Mutating a nanobody against a bacterial deaminase-reductase domain protein

The surface covered by this nanobody combined polar and charged helical residues, exposed backbone, and a hydrophobic loop of methionine, leucine and proline. It belongs to a bacterial bifunctional deaminase-reductase C-terminal domain-containing protein from candidate phyla bacteria. All complexes were modelled, and the binding outcomes were predicted from them rather than measured.

Target sequence: MKTRIVMVMSADGVIAKSSNHNPTEWTSKEDQELYKKITKEAGVMIFGQSTYDAIGMPLPGRLNIVLTRENRQDIPGTLEHKQGDLKLILEDLAKRGFKLVIIGGGTIVNSRFLEAGLVDELQLTIEPKLFGAGLRLFDQIDVNIDLELIEVVKLNDNTLNLIYKIKKTSNL

Starting nanobody: EVQLVESGGGLVQAGESLRLSCAASGSDSSISFAGWYRQPPGKQREGVAAIFSSDWILYAESVKGRFAISKANAKNTVYLQMNSLRPEDTAVYYCKVMTRRGEYWGQGTQVTVSS

A model of the two together, with the target as the first chain:
Amino acid sequence: MKTRIVMVMSADGVIAKSSNHNPTEWTSKEDQELYKKITKEAGVMIFGQSTYDAIGMPLPGRLNIVLTRENRQDIPGTLEHKQGDLKLILEDLAKRGFKLVIIGGGTIVNSRFLEAGLVDELQLTIEPKLFGAGLRLFDQIDVNIDLELIEVVKLNDNTLNLIYKIKKTSNL
Amino acid sequence: EVQLVESGGGLVQAGESLRLSCAASGSDSSISFAGWYRQPPGKQREGVAAIFSSDWILYAESVKGRFAISKANAKNTVYLQMNSLRPEDTAVYYCKVMTRRGEYWGQGTQVTVSS
Repeated sequence: MKTRIVMVMSADGVIAKSSNHNPTEWTSKEDQELYKKITKEAGVMIFGQSTYDAIGMPLPGRLNIVLTRENRQDIPGTLEHKQGDLKLILEDLAKRGFKLVIIGGGTIVNSRFLEAGLVDELQLTIEPKLFGAGLRLFDQIDVNIDLELIEVVKLNDNTLNLIYKIKKTSNL
Repeated sequence: EVQLVESGGGLVQAGESLRLSCAASGSDSSISFAGWYRQPPGKQREGVAAIFSSDWILYAESVKGRFAISKANAKNTVYLQMNSLRPEDTAVYYCKVMTRRGEYWGQGTQVTVSS
């Protein structure tokens, strides 16, 4: 089973100008269609609570896992609320037969999975925008990780989608 | 500032229809996302339907096939057509709208479905 962070960002690496900045406001249609396709094919996604709560509804056709400490109602086969050890959550998903798990952000969730060494791939859409300030792909982590480029696709005349493999580093 | 005007609630019998409206007005009121949420008596607020600026539409499983969300961009208005209403659809319905300025909530409109 592989884990992949799938995120859209500006050319200067901003995923949102604020916690209220809806990605569909500034992202391309081609990115939105790719996101729907990838996440549906994977069959399972993991979000942070704030990212999920911005829409407040599960994405159809896939299992939605929300990382939260709150006691919330699950919807069998559609929406699950989890907390605790990220590795145990991924081990459970592997036992359930999932082959690819999408990490859908936000910044804090992306950072937790990366710091735990639990990310295999990084898929980034680069939109033709500069925001200067805002939320980043990761929050205040101190890493130096090499990537191997697997694929580059032009989604439209001005938008790129990149897939990187995260190289396994020595255990330093 | 964005202002939301909700309308269309009321008391109806099971099997009947209602249409909720949510009109956004004010400067910079272009809608990037809109959704309808409901709070049944004694329960937590839940999502009902949402529409994105890309015309991607989401429905809660409990309303799929009975409710339809739509928008009129020229009027900055979002609609919820509610058909085949059931007593369990009784709730206060809230419109949520997102614009470049942020997130806005309506005051809520009561929908009551009697058996």

Residues are numbered sequentially along each chain, without an antibody numbering scheme. At the start, binder CDR2 lay against target T24, Q32, K36 and the stretch from I55 to P60, while CDR1 and CDR3 reached target N22, E25, A54 and I55.

The first round made D55W in CDR2, where the aspartate had no consistent target contact. The variant was a far poorer predicted binder and was dropped. It could not be placed reliably on the target, so contacts do not explain the loss.

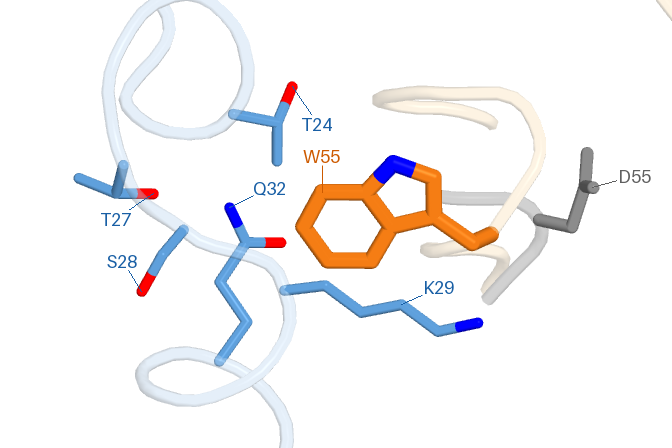
D55W near target T24, K29 and Q32, with the old side chain gray, the new one orange and target residues blue. The close-ups each come from a single predicted structure, whose polar contacts are dashed; the discussion ignores those that don't recur across predictions.

Round two tried Y59I at a CDR2 tyrosine that only grazed target M57. The mutation was expected to enhance affinity and was kept. Isoleucine made equally little contact with M57, leaving the gain unexplained.

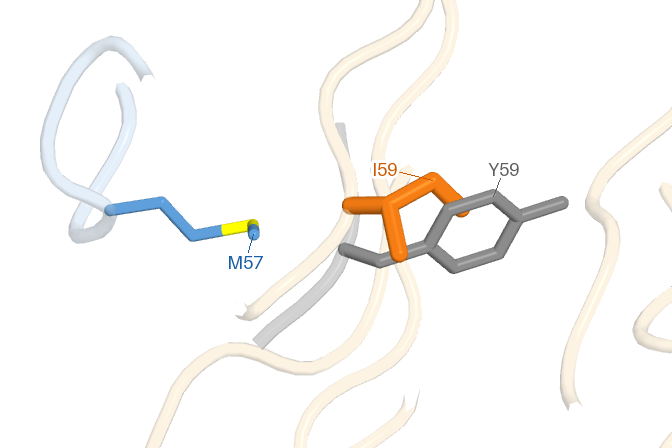
Y59I beside target M57.

Round three repeated D55W on the Y59I design, where the aspartate still lacked a steady partner. Predicted affinity fell, and the mutation was set aside. The tryptophan lay against target K29 and some contacts formed elsewhere, but binder S32, S54 and W56 lost their respective contacts with target N22, Q32 and L59. That rearrangement may have cost more than it returned.

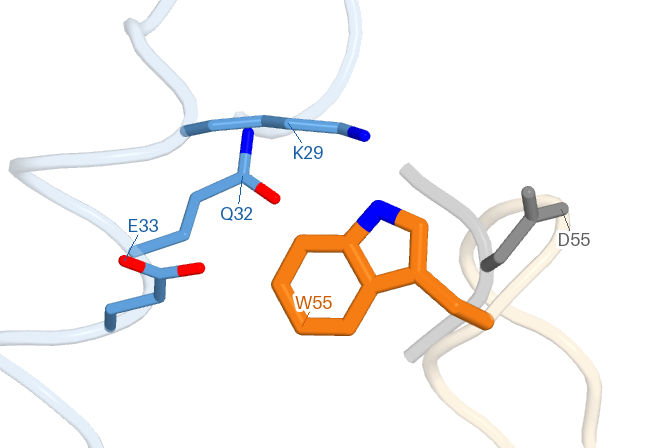
D55W with target K29, Q32 and E33.

In round four, L58G removed a CDR2 side chain that rested on target M57, L59 and P60. This was expected to reduce affinity sharply, so leucine stayed. No dependable binding pose emerged, probably because glycine left that hydrophobic loop uncovered.

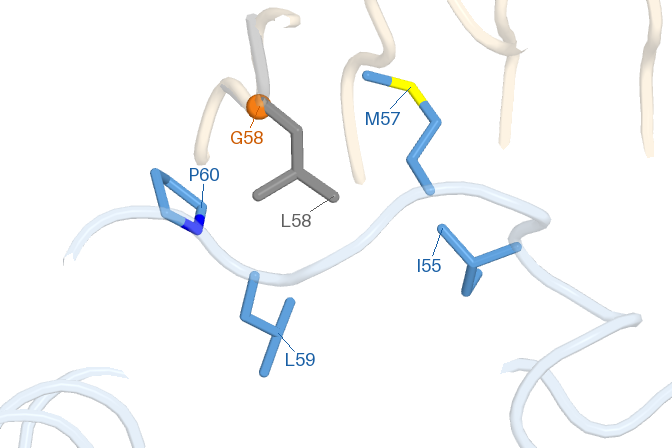
L58G overlaid on the earlier pose, with target I55, M57, L59 and P60.

Round five made F52L in CDR2, where the ring leaned on target T24 and I55. This better predicted binder became the best design so far. Leucine kept the I55 contact, and its backbone hydrogen-bonded to target N22 and T24. Binder D55 gained a salt bridge to target K29, and framework Q44 bonded to the backbone of target N71 and Q73, although binder S32, S54 and W56 lost contacts. The smaller side chain may have let the loop settle more favorably.

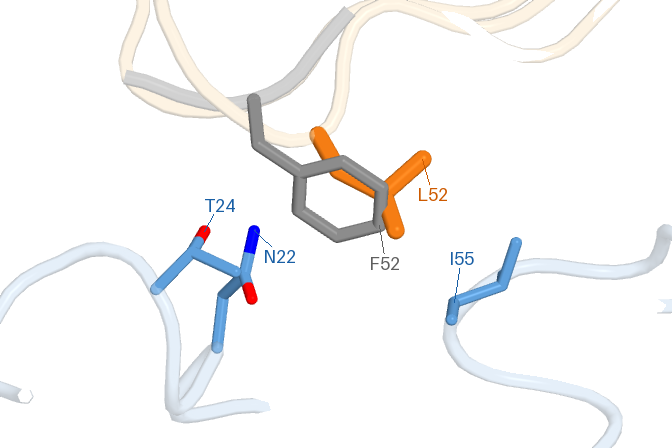
F52L with target N22, T24 and I55.

Round six combined D28T+F33I+M98L. In CDR1, D28 had no stable contact and F33 lay on target I55, while M98 in CDR3 met target N20. The combination was a much poorer predicted binder and was discarded. Its placement was uncertain, and no single mutation could be blamed.

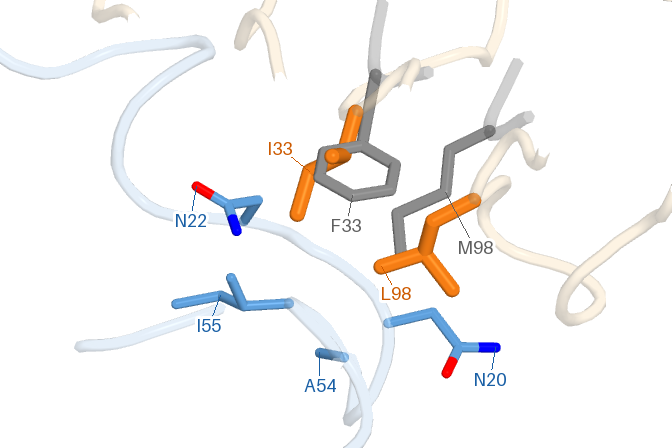
F33I+M98L with target N20, N22, A54 and I55.

Round seven tested K96H in CDR3, where lysine hydrogen-bonded to the backbone of target D53 and A54. Predicted affinity dropped steeply, and lysine was retained. The model found no convincing complex. Histidine, shorter and mostly neutral, probably could not replace an amine reaching toward backbone carbonyls.

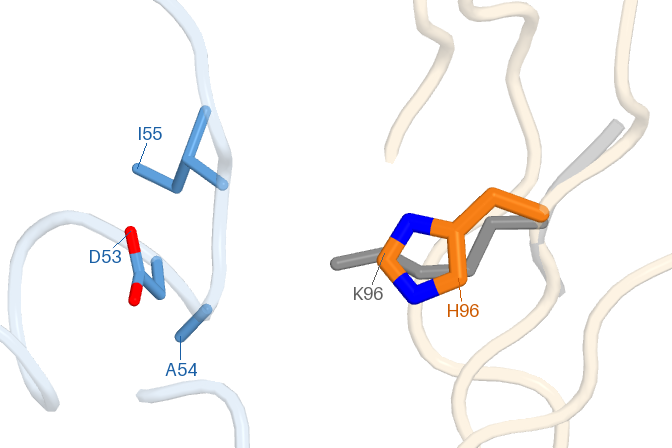
K96H overlaid on the earlier pose, with target D53, A54 and I55.

Round eight introduced L52W+K96G+E103D. Binder L52 had contacted target N22, T24 and I55, binder K96 had bonded to target D53 and A54, and E103 in CDR3 had brushed target N20. The set was expected to reduce affinity greatly and was rejected. It had no reliable pose. Losing the lysine was a plausible cause, given round seven, but the other mutations may have contributed.

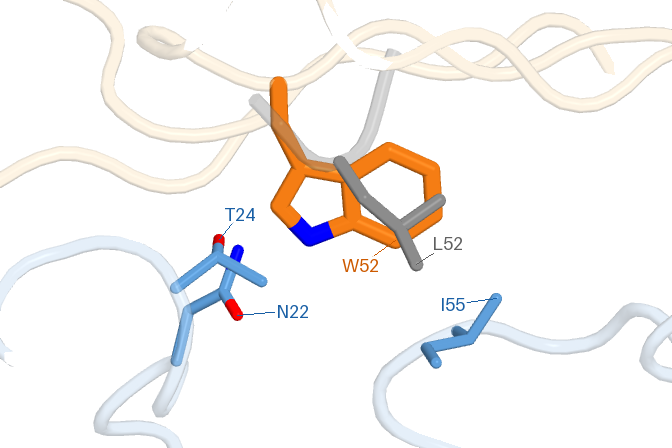
L52W overlaid on the earlier pose, with target N22, T24 and I55.

Round nine brought together F33I+D55W+E103I, replacing residues that respectively lay on target I55, formed a salt bridge with K29 and grazed N20. The result was a better predicted binder, and all three were carried forward. Binder I33 met target N22 and A54, and binder I103 met target D53. Binder W55 lay along target K29 and Q32, with its backbone bonded to K36. Binder W56 regained target L59, framework Y37 moved its hydrogen bond from target I55 to G56, and framework Q44 lost its bonds. Since D55W alone had twice fared worse, its value probably depended on the surrounding sequence, and none of the three could be credited separately.

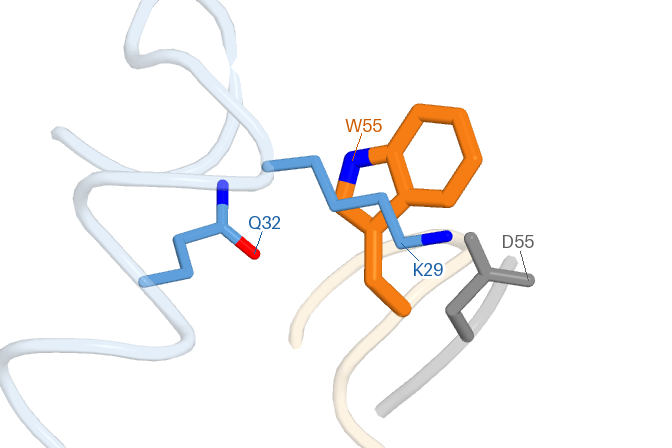
D55W with target K29 and Q32.

Round ten made S53L at a CDR2 serine that hydrogen-bonded to target Q32. A large loss of affinity was predicted, so serine remained. The variant had no well-defined position on the target. Leucine's side chain cannot form that bond and may also have crowded the site.

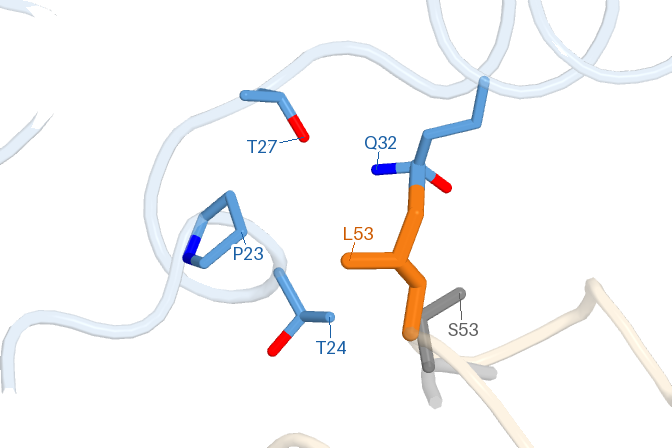
S53L with target P23, T24, T27 and Q32.

In round eleven, M98N replaced a methionine lying against target N20, N22 and A54. It was expected to enhance affinity and joined the best design so far. Asparagine hydrogen-bonded to the backbone of target A54, and binder Y37 gained contact with target M57. A compact amide seemed to suit this polar spot.

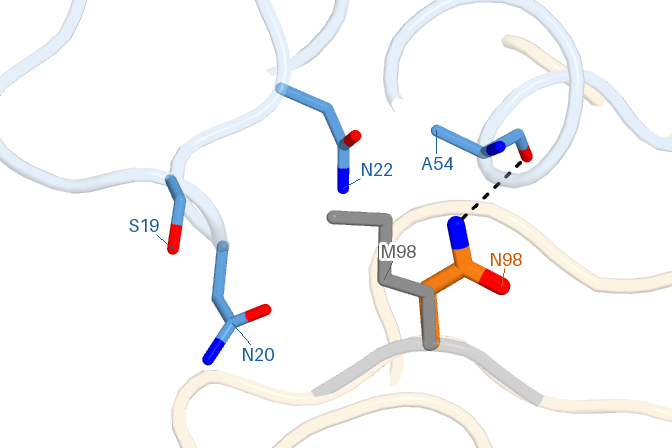
M98N with target S19, N20, N22 and A54.

Round twelve tried A50V in CDR2, where alanine scarcely reached target I55 and M57. The variant was a better predicted binder and was adopted. Valine pressed against target M57, while binder Y37 lost that contact. The added methyl groups probably filled space beside the methionine.

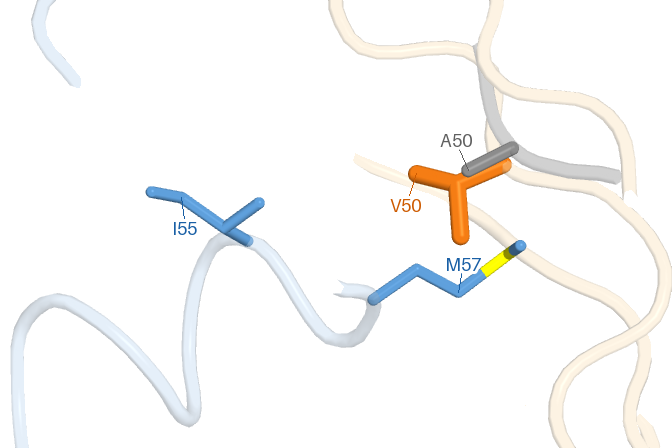
A50V with target I55 and M57.

Round thirteen made N98R, replacing the asparagine bonded to the backbone of target A54. This was a far poorer predicted binder, and asparagine stayed. Arginine hydrogen-bonded to target S19, N20 and N22 and lay against N22 and A54, contacts that do not account for the loss. Fitting a long, charged side chain here may have been costly.

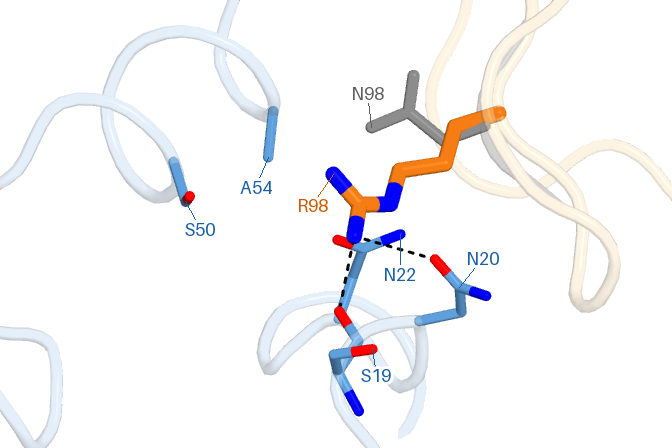
N98R with target S19, N20, N22 and A54.

Round fourteen tested I33T, where isoleucine rested on target N22. It was expected to reduce affinity and was not kept. Threonine retained the contact and added a hydrogen bond to N22, while binder S32 bonded to target E25. Those bonds apparently did not repay the loss of nonpolar bulk.

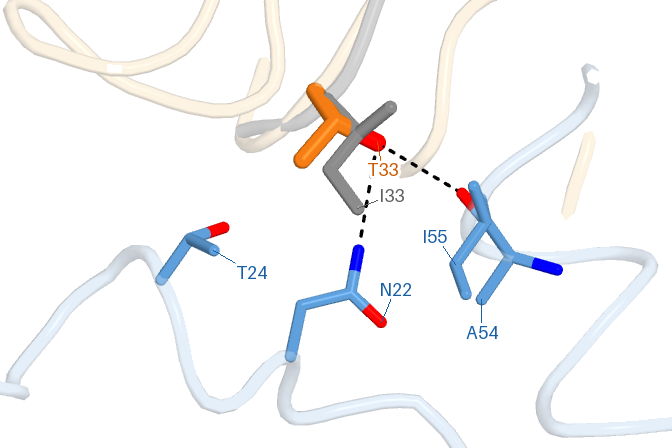
I33T with target N22, T24, A54 and I55.

In round fifteen, S32H changed a CDR1 serine that hydrogen-bonded to target N22 and touched E25. Predicted affinity was essentially unchanged, and serine was retained. Histidine both touched and hydrogen-bonded to target E25, suggesting an even exchange of polar partners.

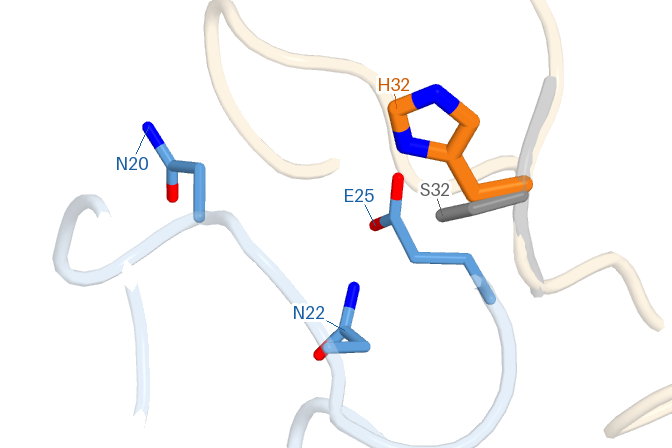
S32H with target N20, N22 and E25.

Round sixteen made G102I at a CDR3 glycine that just skimmed target N20. The variant was a poorer predicted binder and was dropped. Isoleucine hardly touched N20 either, and the backbone hydrogen bond to it passed from binder R100 to R101. The branched residue may have disturbed a loop shape that glycine allowed.

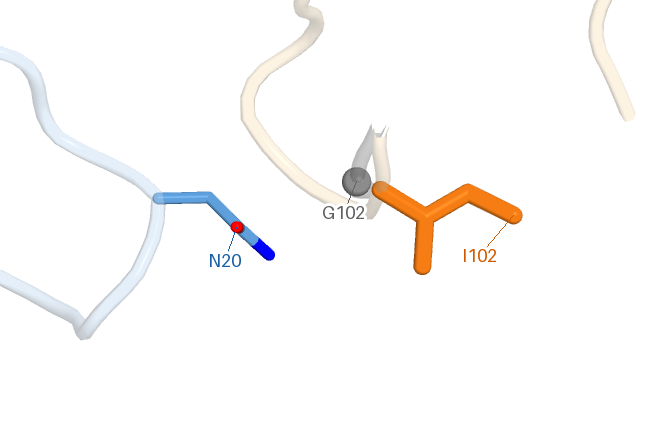
G102I beside target N20.

The best design overall came from round twelve and carried F33I+A50V+F52L+D55W+Y59I+M98N+E103I. It was a far better predicted binder than the start, with a confidently modelled interface.

Final nanobody: EVQLVESGGGLVQAGESLRLSCAASGSDSSISIAGWYRQPPGKQREGVAVILSSWWILIAESVKGRFAISKANAKNTVYLQMNSLRPEDTAVYYCKVNTRRGIYWGQGTQVTVSS

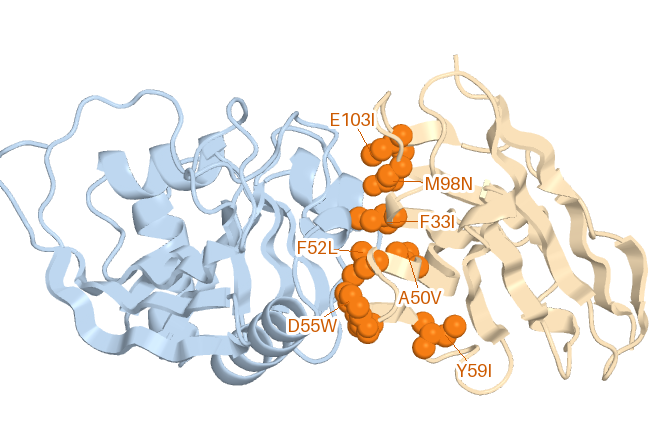
The final complex, with the target pale blue, the binder pale orange and side chains that differ from the start as orange spheres.

The predictions favored aliphatic cover for the target's hydrophobic stretch, with binder V50 on M57, binder L52 on I55, and binder L58 on M57 and L59. Binder W55 and W56 covered the target helix from K29 to K36, although W55 was accepted only together with I33 and I103. Binder I59 helped without a clear contact. The favored polar groups were a small hydroxyl at binder 53 for target Q32, and lysine at 96 and asparagine at 98 for the backbone of target D53 and A54. Framework Y37 bonded to target G56 and binder R100 formed a salt bridge with target E25, but neither was varied.

The predictions argued against stripping binder L58, replacing K96, or placing leucine at 53, arginine at 98 or isoleucine at 102. They tolerated histidine at 32 and preferred isoleucine to threonine at 33, where, as with arginine at 98, extra hydrogen bonds did not make a better predicted binder.